# Editing a minibinder against an FCP1 homology domain

A tryptophan, with a tyrosine and a leucine close by in the same helical stretch, marks this site on an FCP1 homology domain-containing protein from Oxalobacteraceae.

Target sequence: MRILFLEFDGVLHPASAAARFTMARPLKRSIQDAWLFRWAWILDELLESHPDVGIVTHSNWRYLAPDDELQSFLGPVARRFVGSAPRGERWVSIARVVRESELREYRILDPLPGAFPNGTEELIVCDPEAGLKELRVQGELKEWLQASALHAGGGVPRLR

Starting minibinder: GMTKDDLREFGKKVVKKYKDLGYTPKEVDKELKKEIFEIALEKGENITITDVLDVLVEVEKYI

Predicted complex (target, then binder):
């Protein structure tokens, strides 16, 4: 299994949309009203020919909602959701999953390059307002998917 | 209205409240989420999801 570590804010919707989002009941209605997760369909299309790719989230959304709710928010890519990385700082959480699951092939979608060590090759930096809409980001993801398909492997990630 | 700073201070008080009652860290975390969500819904007209997430991350240190 190849793993895509996925932030939500600034990747699946503009960071500015999340910043203006106002809490309401139920949380799902507020997500719909602000059109959060609007770019999940782009990810679904990019991954269509790669059924072995799973999604692990390192988003701070894991502090707010349990995995079953996070999965439902992912909409068209919900079936790929493996779970949440352990709580903690972005890179620390991801690195723990990579090590403990012996992941061979993974990439990270995140708008905050400063949260990662310099030269983290697995990081695909998203513009926080364009996210997955940006063709450069889509291209980098496609390149990885094509290059890594011949070496796809590894077990299910160990998550807490 | 309630500010992000108000929410942060509220969260710290909630953590202290449940720790003083003898709740385990997992139980405190559960009650914190419930109370933060309820107060944001009731009084948080200008509170965003980002504010809530930031507060939850920061306040976890006190659990």
């Amino acid at each position: 299994m190849r793993i895509l570590f996925l932030e939500f804010d600034g990747v699946l919707h503009p960071a500015s949309a999340a910043a203006r989002f106002t809490m309401a009941r139920p949380l799902k209605r507020s997500i719909q009203d602000a059109w959060l997760f609007r770019w999940a369909w782009i990810l679904d299309e990019l991954l269509e020919s790669h059924p072995d790719v799973g999604i692990v989230t390192h988003s701070n959304w894991r502090y707010l909602a349990p995995d079953d709710e996070l999965q439902s928010f992912l909409g068209p890519v919900a079936r790929r959701f493996v779970g949440s990385a352990p709580r903690g700082e972005r890179w620390v959480s991801i690195a723990r999953v990579v090590r403990e699951s012996e992941l061979r092939e993974y990439r990270i979608l995140d708008p905050l390059p400063g949260a990662f060590p310099n030269g983290t090759e697995e990081l695909i930096v998203c513009d926080p307002e364009a996210g997955l809409k940006e063709l450069r980001v889509q291209g980098e993801l496609k390149e990885w998917l094509q290059a890594s398909a011949l070496h796809a492997g590894g077990g299910v990630p160990r998550l807490r | 209205g309630m500010t992000k700073d108000d929410l942060r201070e509220f969260g710290k008080k909630v953590v202290k409240k449940y720790k003083d009652l003898g709740y385990t860290p997992k139980e405190v975390d559960k009650e914190l989420k419930k109370e933060i969500f309820e107060i944001a819904l009731e009084k948080g007209e200008n509170i965003t999801i980002t504010d809530v997430l930031d507060v939850l991350v920061e306040v976890e240190k006190y659990i």

Every structure and effect described here comes from a computed assessment of the interface, not from measurement. Each round edits the binder that is the current lead and is judged against it. Only favored rounds carry forward.

## Round 1

The starting binder has no reliable placement on the target, so its contacts are unknown. What follows from changing Ala40 to Val in helix 2 and Leu53 to Asp in helix 3?

Result: The pair is disfavored by the calculation. Placement stays uncertain, leaving no contacts to explain why.

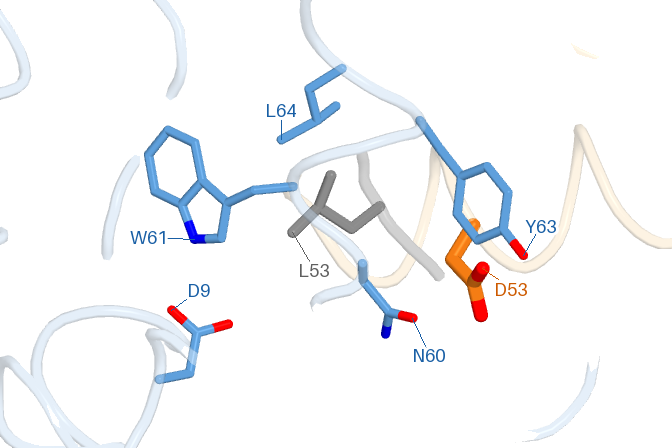
Leu53 to Asp near target Asn60, Trp61 and Leu64, with the old side chain gray, the new one orange and target residues blue. Each close-up shows one of several predicted models, with close polar atoms joined by dashes; the text counts only contacts that most of the models share.

## Round 2

How does the binder fare with Lys33 to Arg in helix 2 and Leu56 to Phe in helix 3, where neither old residue has a known partner?

Result: The calculation disfavors these larger side chains, and again gives no dependable structure to interpret.

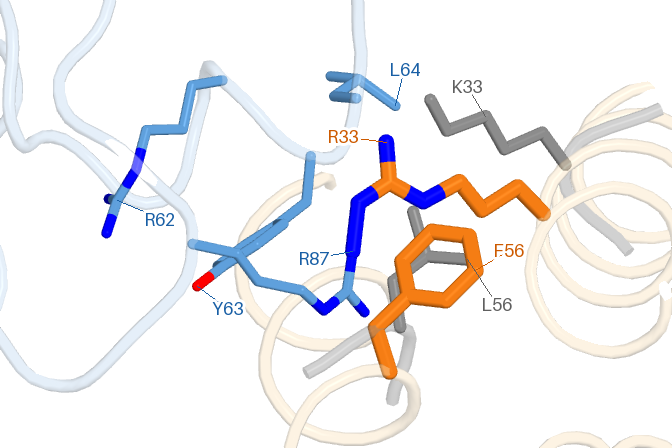
Lys33 to Arg and Leu56 to Phe, with target Arg62, Tyr63, Leu64 and Arg87.

## Round 3

Glu38 to Lys reverses a charge in helix 2, at a position whose contacts are unknown. Does it help?

Result: No, the reversal is disfavored. With the binder still unplaced, the cause is unclear.

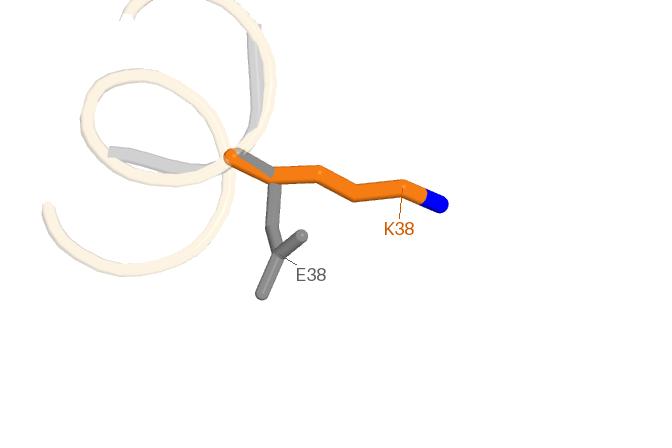
Glu38 to Lys, with the old binder overlaid on the new pose and no target residue near enough to draw.

## Round 4

Binder Ala40 still has no assignable partner. What does Ala40 to Leu do?

Result: This edit is strongly favored by the calculation and gives a new current lead. Leu40 rests against target Met23, suggesting that a longer nonpolar side chain helps settle helix 2 on the target.

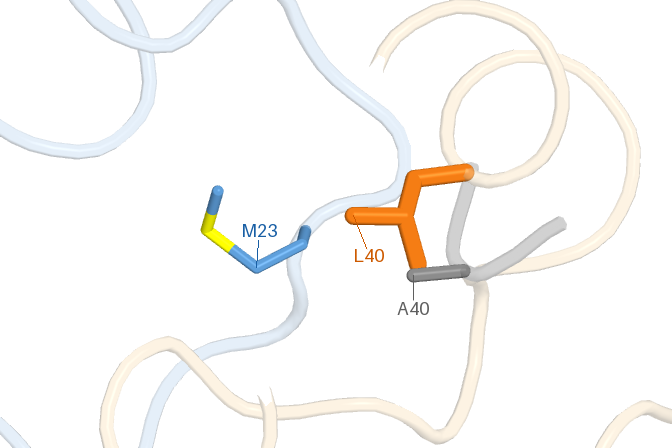
Ala40 to Leu, with target Met23.

## Round 5

Binder Glu31, in helix 2, has no consistent target contact. Glu60, in helix 3, lies against target Tyr63 and Arg87 and forms a salt bridge with the arginine. What comes of Glu31 to Met with Glu60 to Asp?

Result: The calculation favors the pair, and both join the current lead. Met31 also lacks a steady partner, while Asp60 keeps the tyrosine contact and salt bridge. Binder Phe37 now meets target Met23, and binder Ile49 and Thr50 gain backbone hydrogen bonds to target Phe21 and Ala18, respectively. The shorter acid may let the binder sit better, though neither edit is tested alone.

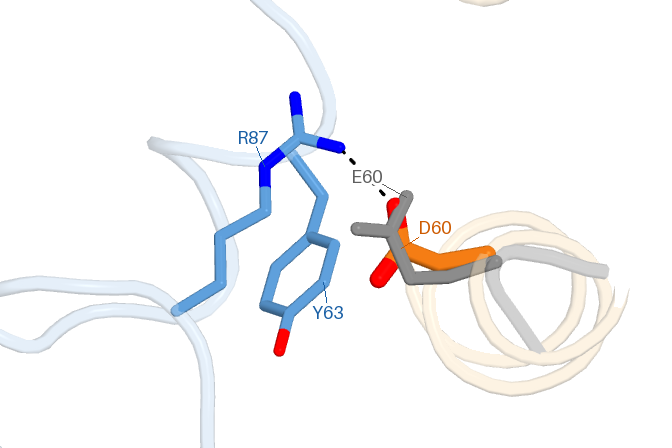
Glu60 to Asp, with target Tyr63 and Arg87.

## Round 6

Binder Leu41, in helix 2, rests on target Arg25 and Pro26, while Glu45, in the following loop, grazes target Thr22 and Ala24. How do Leu41 to Asn and Glu45 to Lys fare?

Result: Together they are strongly favored and enter the current lead. Asn41 only brushes target Arg25, and Lys45 target Thr22. Binder Phe37 trades target Leu27 for Arg25, while binder Thr48 gains target Phe21 and binder Ile49 gains target Ala18. The benefit may therefore be indirect, through a reseated interface.

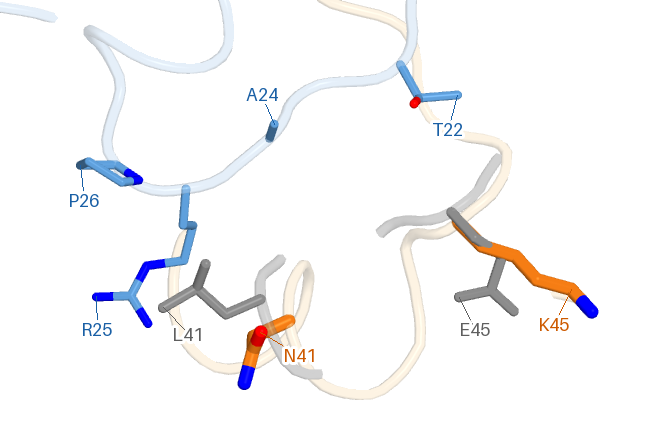
Leu41 to Asn and Glu45 to Lys, with target Thr22, Ala24, Arg25 and Pro26.

## Round 7

Binder loop residue Thr48 contacts target Ala19 and Phe21, and binder Leu56 contacts target Tyr63 and Leu64. What happens with Thr48 to Gly and Leu56 to Phe?

Result: The calculation strongly disfavors them. Gly48 hardly reaches the target, Phe56 keeps only the leucine, and binder Ile47 loses its backbone hydrogen bond to target Met23. Glycine may loosen the loop, or the ring may fit poorly.

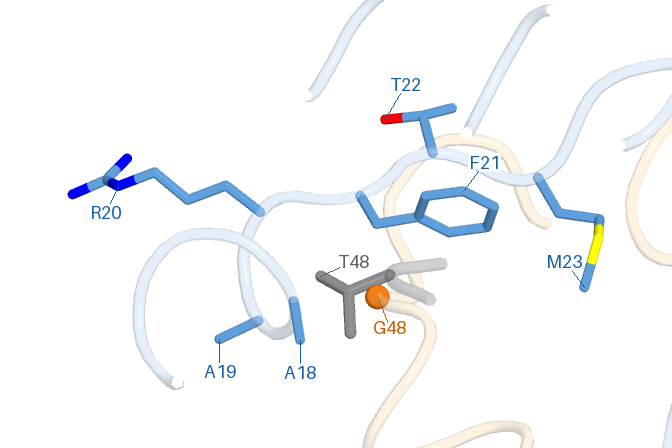
Thr48 to Gly, with target residues Ala18 through Met23.

## Round 8

Binder Phe37, in helix 2, leans on target Arg25 and Leu64. Binder Thr50, in helix 3, hydrogen-bonds to the backbone of target Ala18 and Ala19. What is the effect of Phe37 to Gln with Thr50 to Ile?

Result: This combination is disfavored. Gln37 finds no lasting partner, and Ile50 touches target Asp9 and Ala18 without those hydrogen bonds. Losing either the ring or the hydroxyl could be responsible.

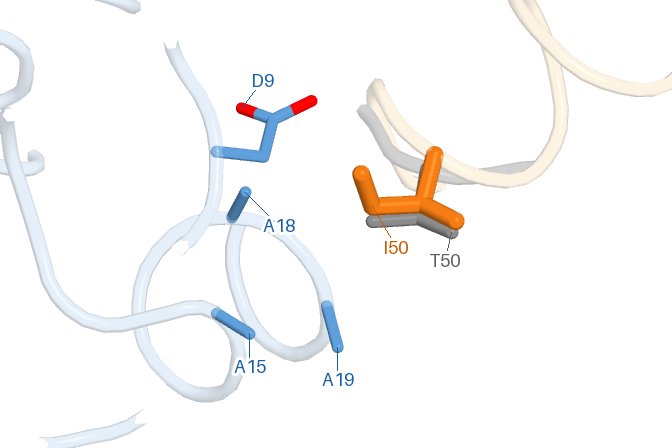
Thr50 to Ile, with target Asp9, Ala18 and Ala19.

## Round 9

Binder Leu40 now only skims target Met23, whereas binder Leu53 nestles against target Asn60, Trp61 and Leu64. Do Leu40 to Tyr and Leu53 to Asn improve matters?

Result: They are disfavored by a wide margin. Tyr40 contacts target Met23 and hydrogen-bonds to the backbone of target Phe21, but Asn53 retains only target Asn60. A polar amide probably suits the tryptophan and leucine surface poorly, although the tyrosine may share the blame.

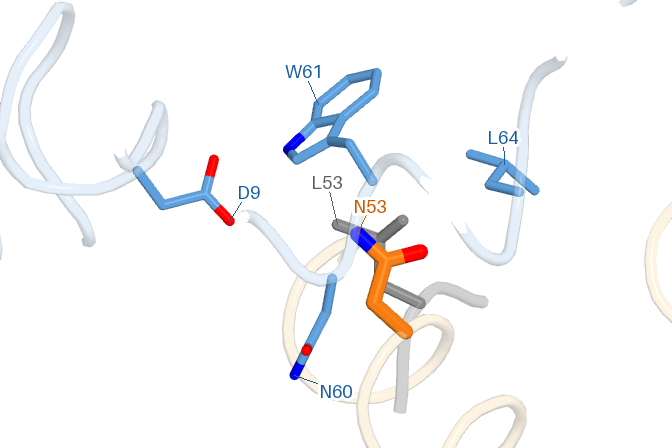
Leu53 to Asn, with target Asn60, Trp61 and Leu64.

## Round 10

Binder Ile49, in helix 3, contacts target Ala18, Met23, Ser30 and Trp61, and makes backbone hydrogen bonds with target Ala18 and Phe21. Binder Phe37 touches target Arg25 and Leu64. What do Phe37 to Tyr and Ile49 to Val bring?

Result: Though conservative, the pair is strongly disfavored. Tyr37 exchanges target Arg25 for Met23, and Val49 loses target Met23, Ser30 and the bond to Ala18. The fit here seems sensitive to small changes in shape.

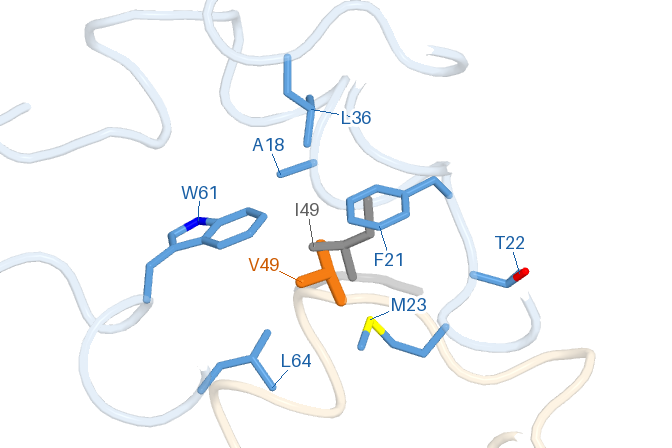
Ile49 to Val, with target Ala18, Phe21, Met23 and Trp61.

## Round 11

Binder Thr50 bonds to target Ala18 and Ala19, and Val57, further along helix 3, sits against target Asn60 and Tyr63. How about Thr50 to Met with Val57 to Ser?

Result: The calculation disfavors this heavily. Ser57 keeps both partners and adds a hydrogen bond to target Asn60, but Met50 touches only target Asp9. The lost bonds to the target backbone plausibly outweigh the gain.

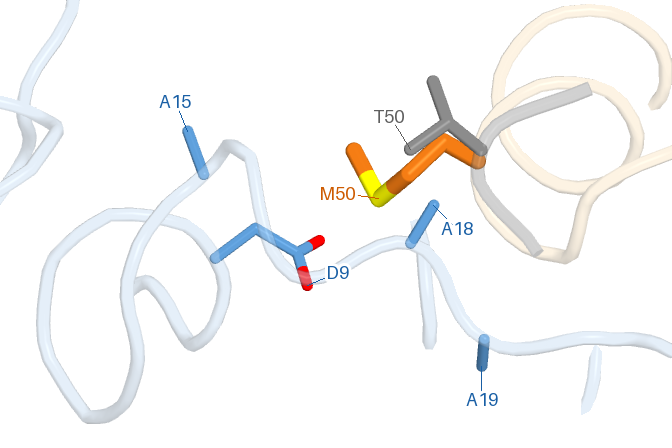
Thr50 to Met, with target Asp9, Ala18 and Ala19.

## Round 12

Binder Asp29, in helix 2, forms a salt bridge with target Arg87, and binder Thr48 lies against target Ala19 and Phe21. What follows from Asp29 to Leu and Thr48 to Ser?

Result: The edits are disfavored. Leu29 scarcely meets the arginine, and Ser48 keeps only the alanine. Both the missing charge and the missing methyl group may matter.

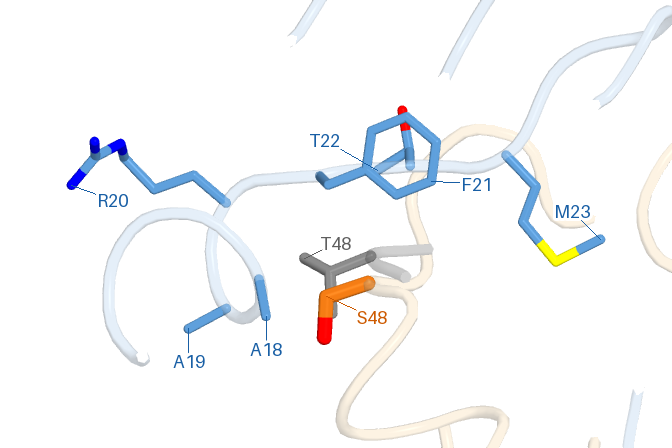
Thr48 to Ser, with target residues Ala18 through Met23.

## Round 13

Binder loop residue Ile47 shares a backbone hydrogen bond with target Met23, while Asp54, in helix 3 of the binder, has no regular partner. Where do Ile47 to Val and Asp54 to Glu leave the design?

Result: The calculation disfavors it. Neither new residue holds a target contact. Since the lost bond uses backbone atoms, a shifted loop is a possible cause.

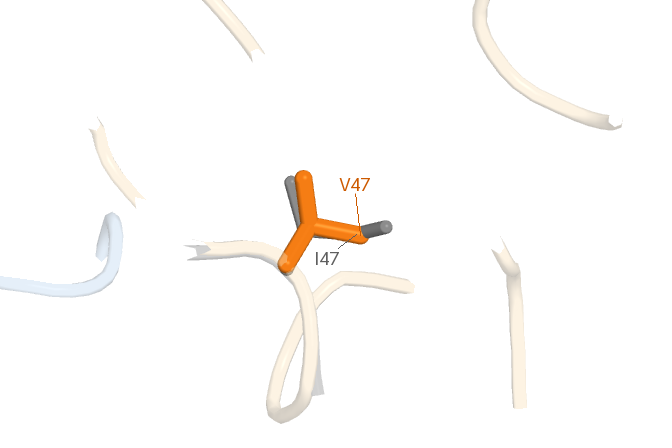
Ile47 to Val, with no target residue near enough to draw.

## Round 14

Binder loop residue Asn46 grazes target Thr22, and binder Asp60 touches target Tyr63 while pairing with Arg87. How are Asn46 to Thr and Asp60 to Met received?

Result: They are strongly disfavored. Thr46 remains peripheral, and Met60 contacts both former partners but cannot form a salt bridge. This hints that packing cannot replace the charge, though the edit is not isolated.

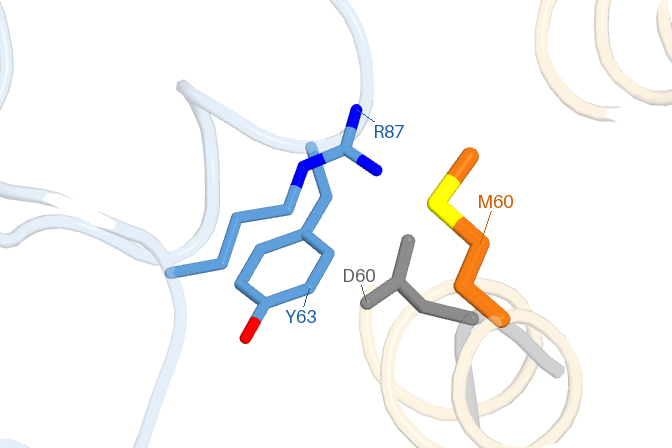
Asp60 to Met, with target Tyr63 and Arg87.

## Round 15

Binder Phe37 spans target Arg25 and Leu64. What does Phe37 to Ile do alone?

Result: Isoleucine is disfavored by the calculation. It loses both partners and merely brushes target Met23, suggesting that this position needs reach as well as nonpolar character.

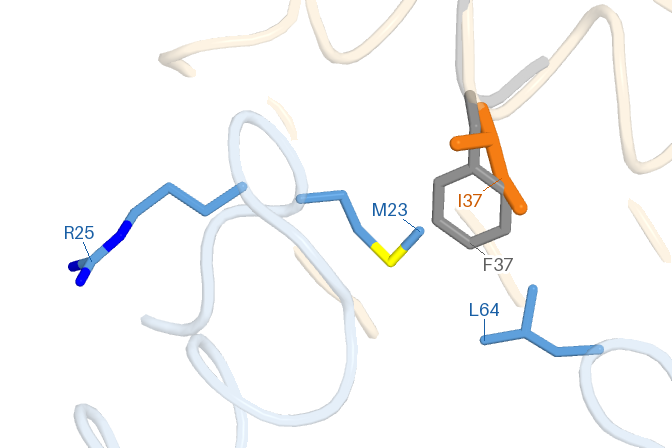
Phe37 to Ile, with target Met23, Arg25 and Leu64.

## Round 16

Binder Lys33 hydrogen-bonds to the backbone of target Tyr63, near the like-charged target Arg87. Binder Leu53 contacts target Asn60, Trp61 and Leu64. What comes of Lys33 to Arg with Leu53 to Ala?

Result: The calculation sharply disfavors the pair. Arg33 bonds to the backbone of target Arg62 instead, and Ala53 loses the tryptophan. Alanine is probably too short, though the moved bond could contribute.

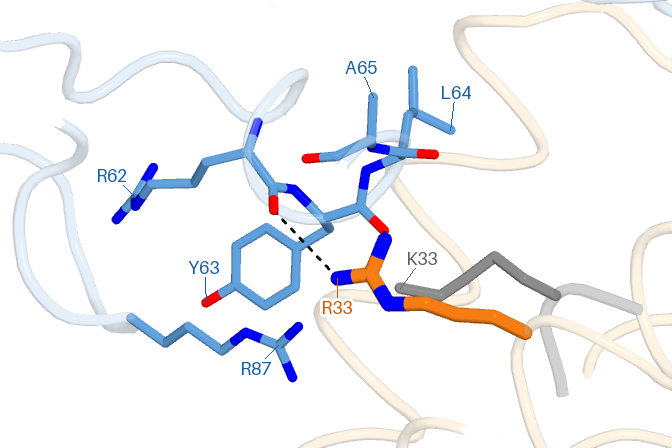
Lys33 to Arg, with target Arg62, Tyr63 and Arg87.

## Round 17

Binder Thr50 hydrogen-bonds to target Ala18 and Ala19. How does Thr50 to Met fare by itself?

Result: It is disfavored. Met50 touches target Ala18 without those bonds, and binder Ile49 also loses its bond to that residue. The threonine hydroxyl likely helps align this segment. The larger setback in round 11 suggests that Val57 to Ser adds its own cost there.

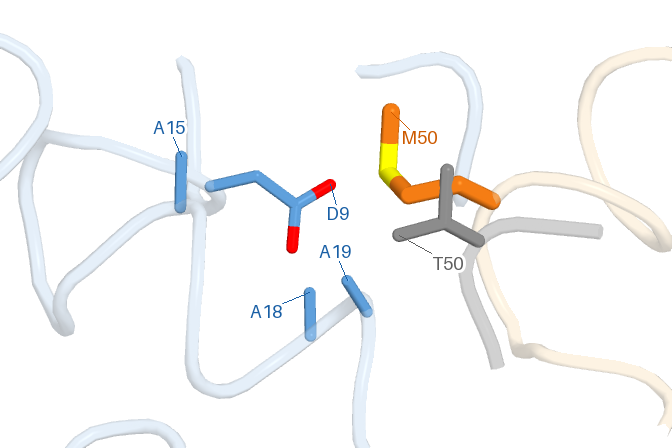
Thr50 to Met, with target Asp9, Ala15, Ala18 and Ala19.

## Round 18

Binder Lys33 bonds to the backbone of target Tyr63, and binder Asn41 skims target Arg25. What happens with Lys33 to Val and Asn41 to Trp?

Result: This pair is strongly disfavored by the calculation. Trp41 lies against the arginine, but Val33 only grazes target Tyr63 and Leu64, and binder Ile47 and Ile49 each lose a backbone bond. Either edit may displace the binder.

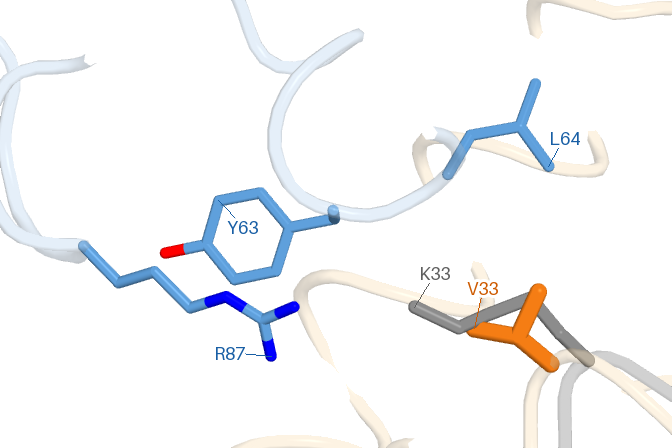
Lys33 to Val, with target Tyr63, Leu64 and Arg87.

## What the target wants

The best design comes from round 6 and is strongly favored over the start, with a confidently predicted interface. It carries Glu31 to Met, Ala40 to Leu, Leu41 to Asn, Glu45 to Lys and Glu60 to Asp.

Final sequence: GMTKDDLREFGKKVVKKYKDLGYTPKEVDKMLKKEIFEILNEKGKNITITDVLDVLVEVDKYI

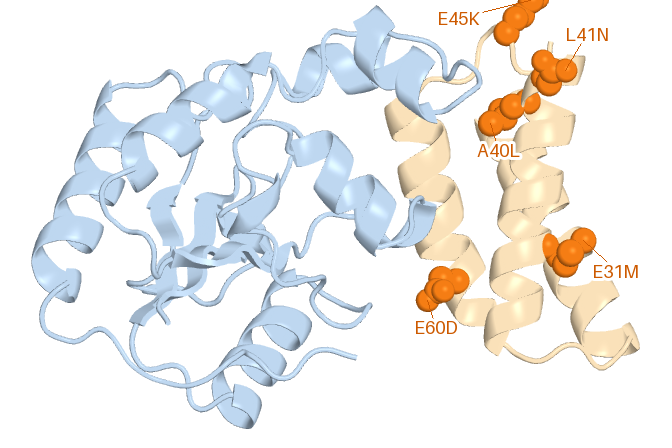
The whole final complex, with the target pale blue, the binder pale orange and side chains that differ from the start as orange spheres.

The predictions favor a binder whose Ile47, Thr48, Ile49 and Thr50 lie along target Ala18 to Met23, combining backbone hydrogen bonds with close packing. Nonpolar binder residues Ile49, Leu53, Leu56 and Val57 cover the patch formed by target Asn60, Trp61, Tyr63 and Leu64, while binder Val52 meets target Met23. Acids at binder positions 29 and 60 pair with target Arg87, and binder Lys33 reaches the backbone of target Tyr63.

Single edits give the clearest guidance for the binder: leucine over alanine at 40, phenylalanine over isoleucine at 37, and threonine over methionine at 50. With less certainty, since the edits come in pairs, the predictions favor polar residues at 41 and 45, and argue against shrinking residues 47 to 49, making 53 small or polar, or removing either acid that faces target Arg87.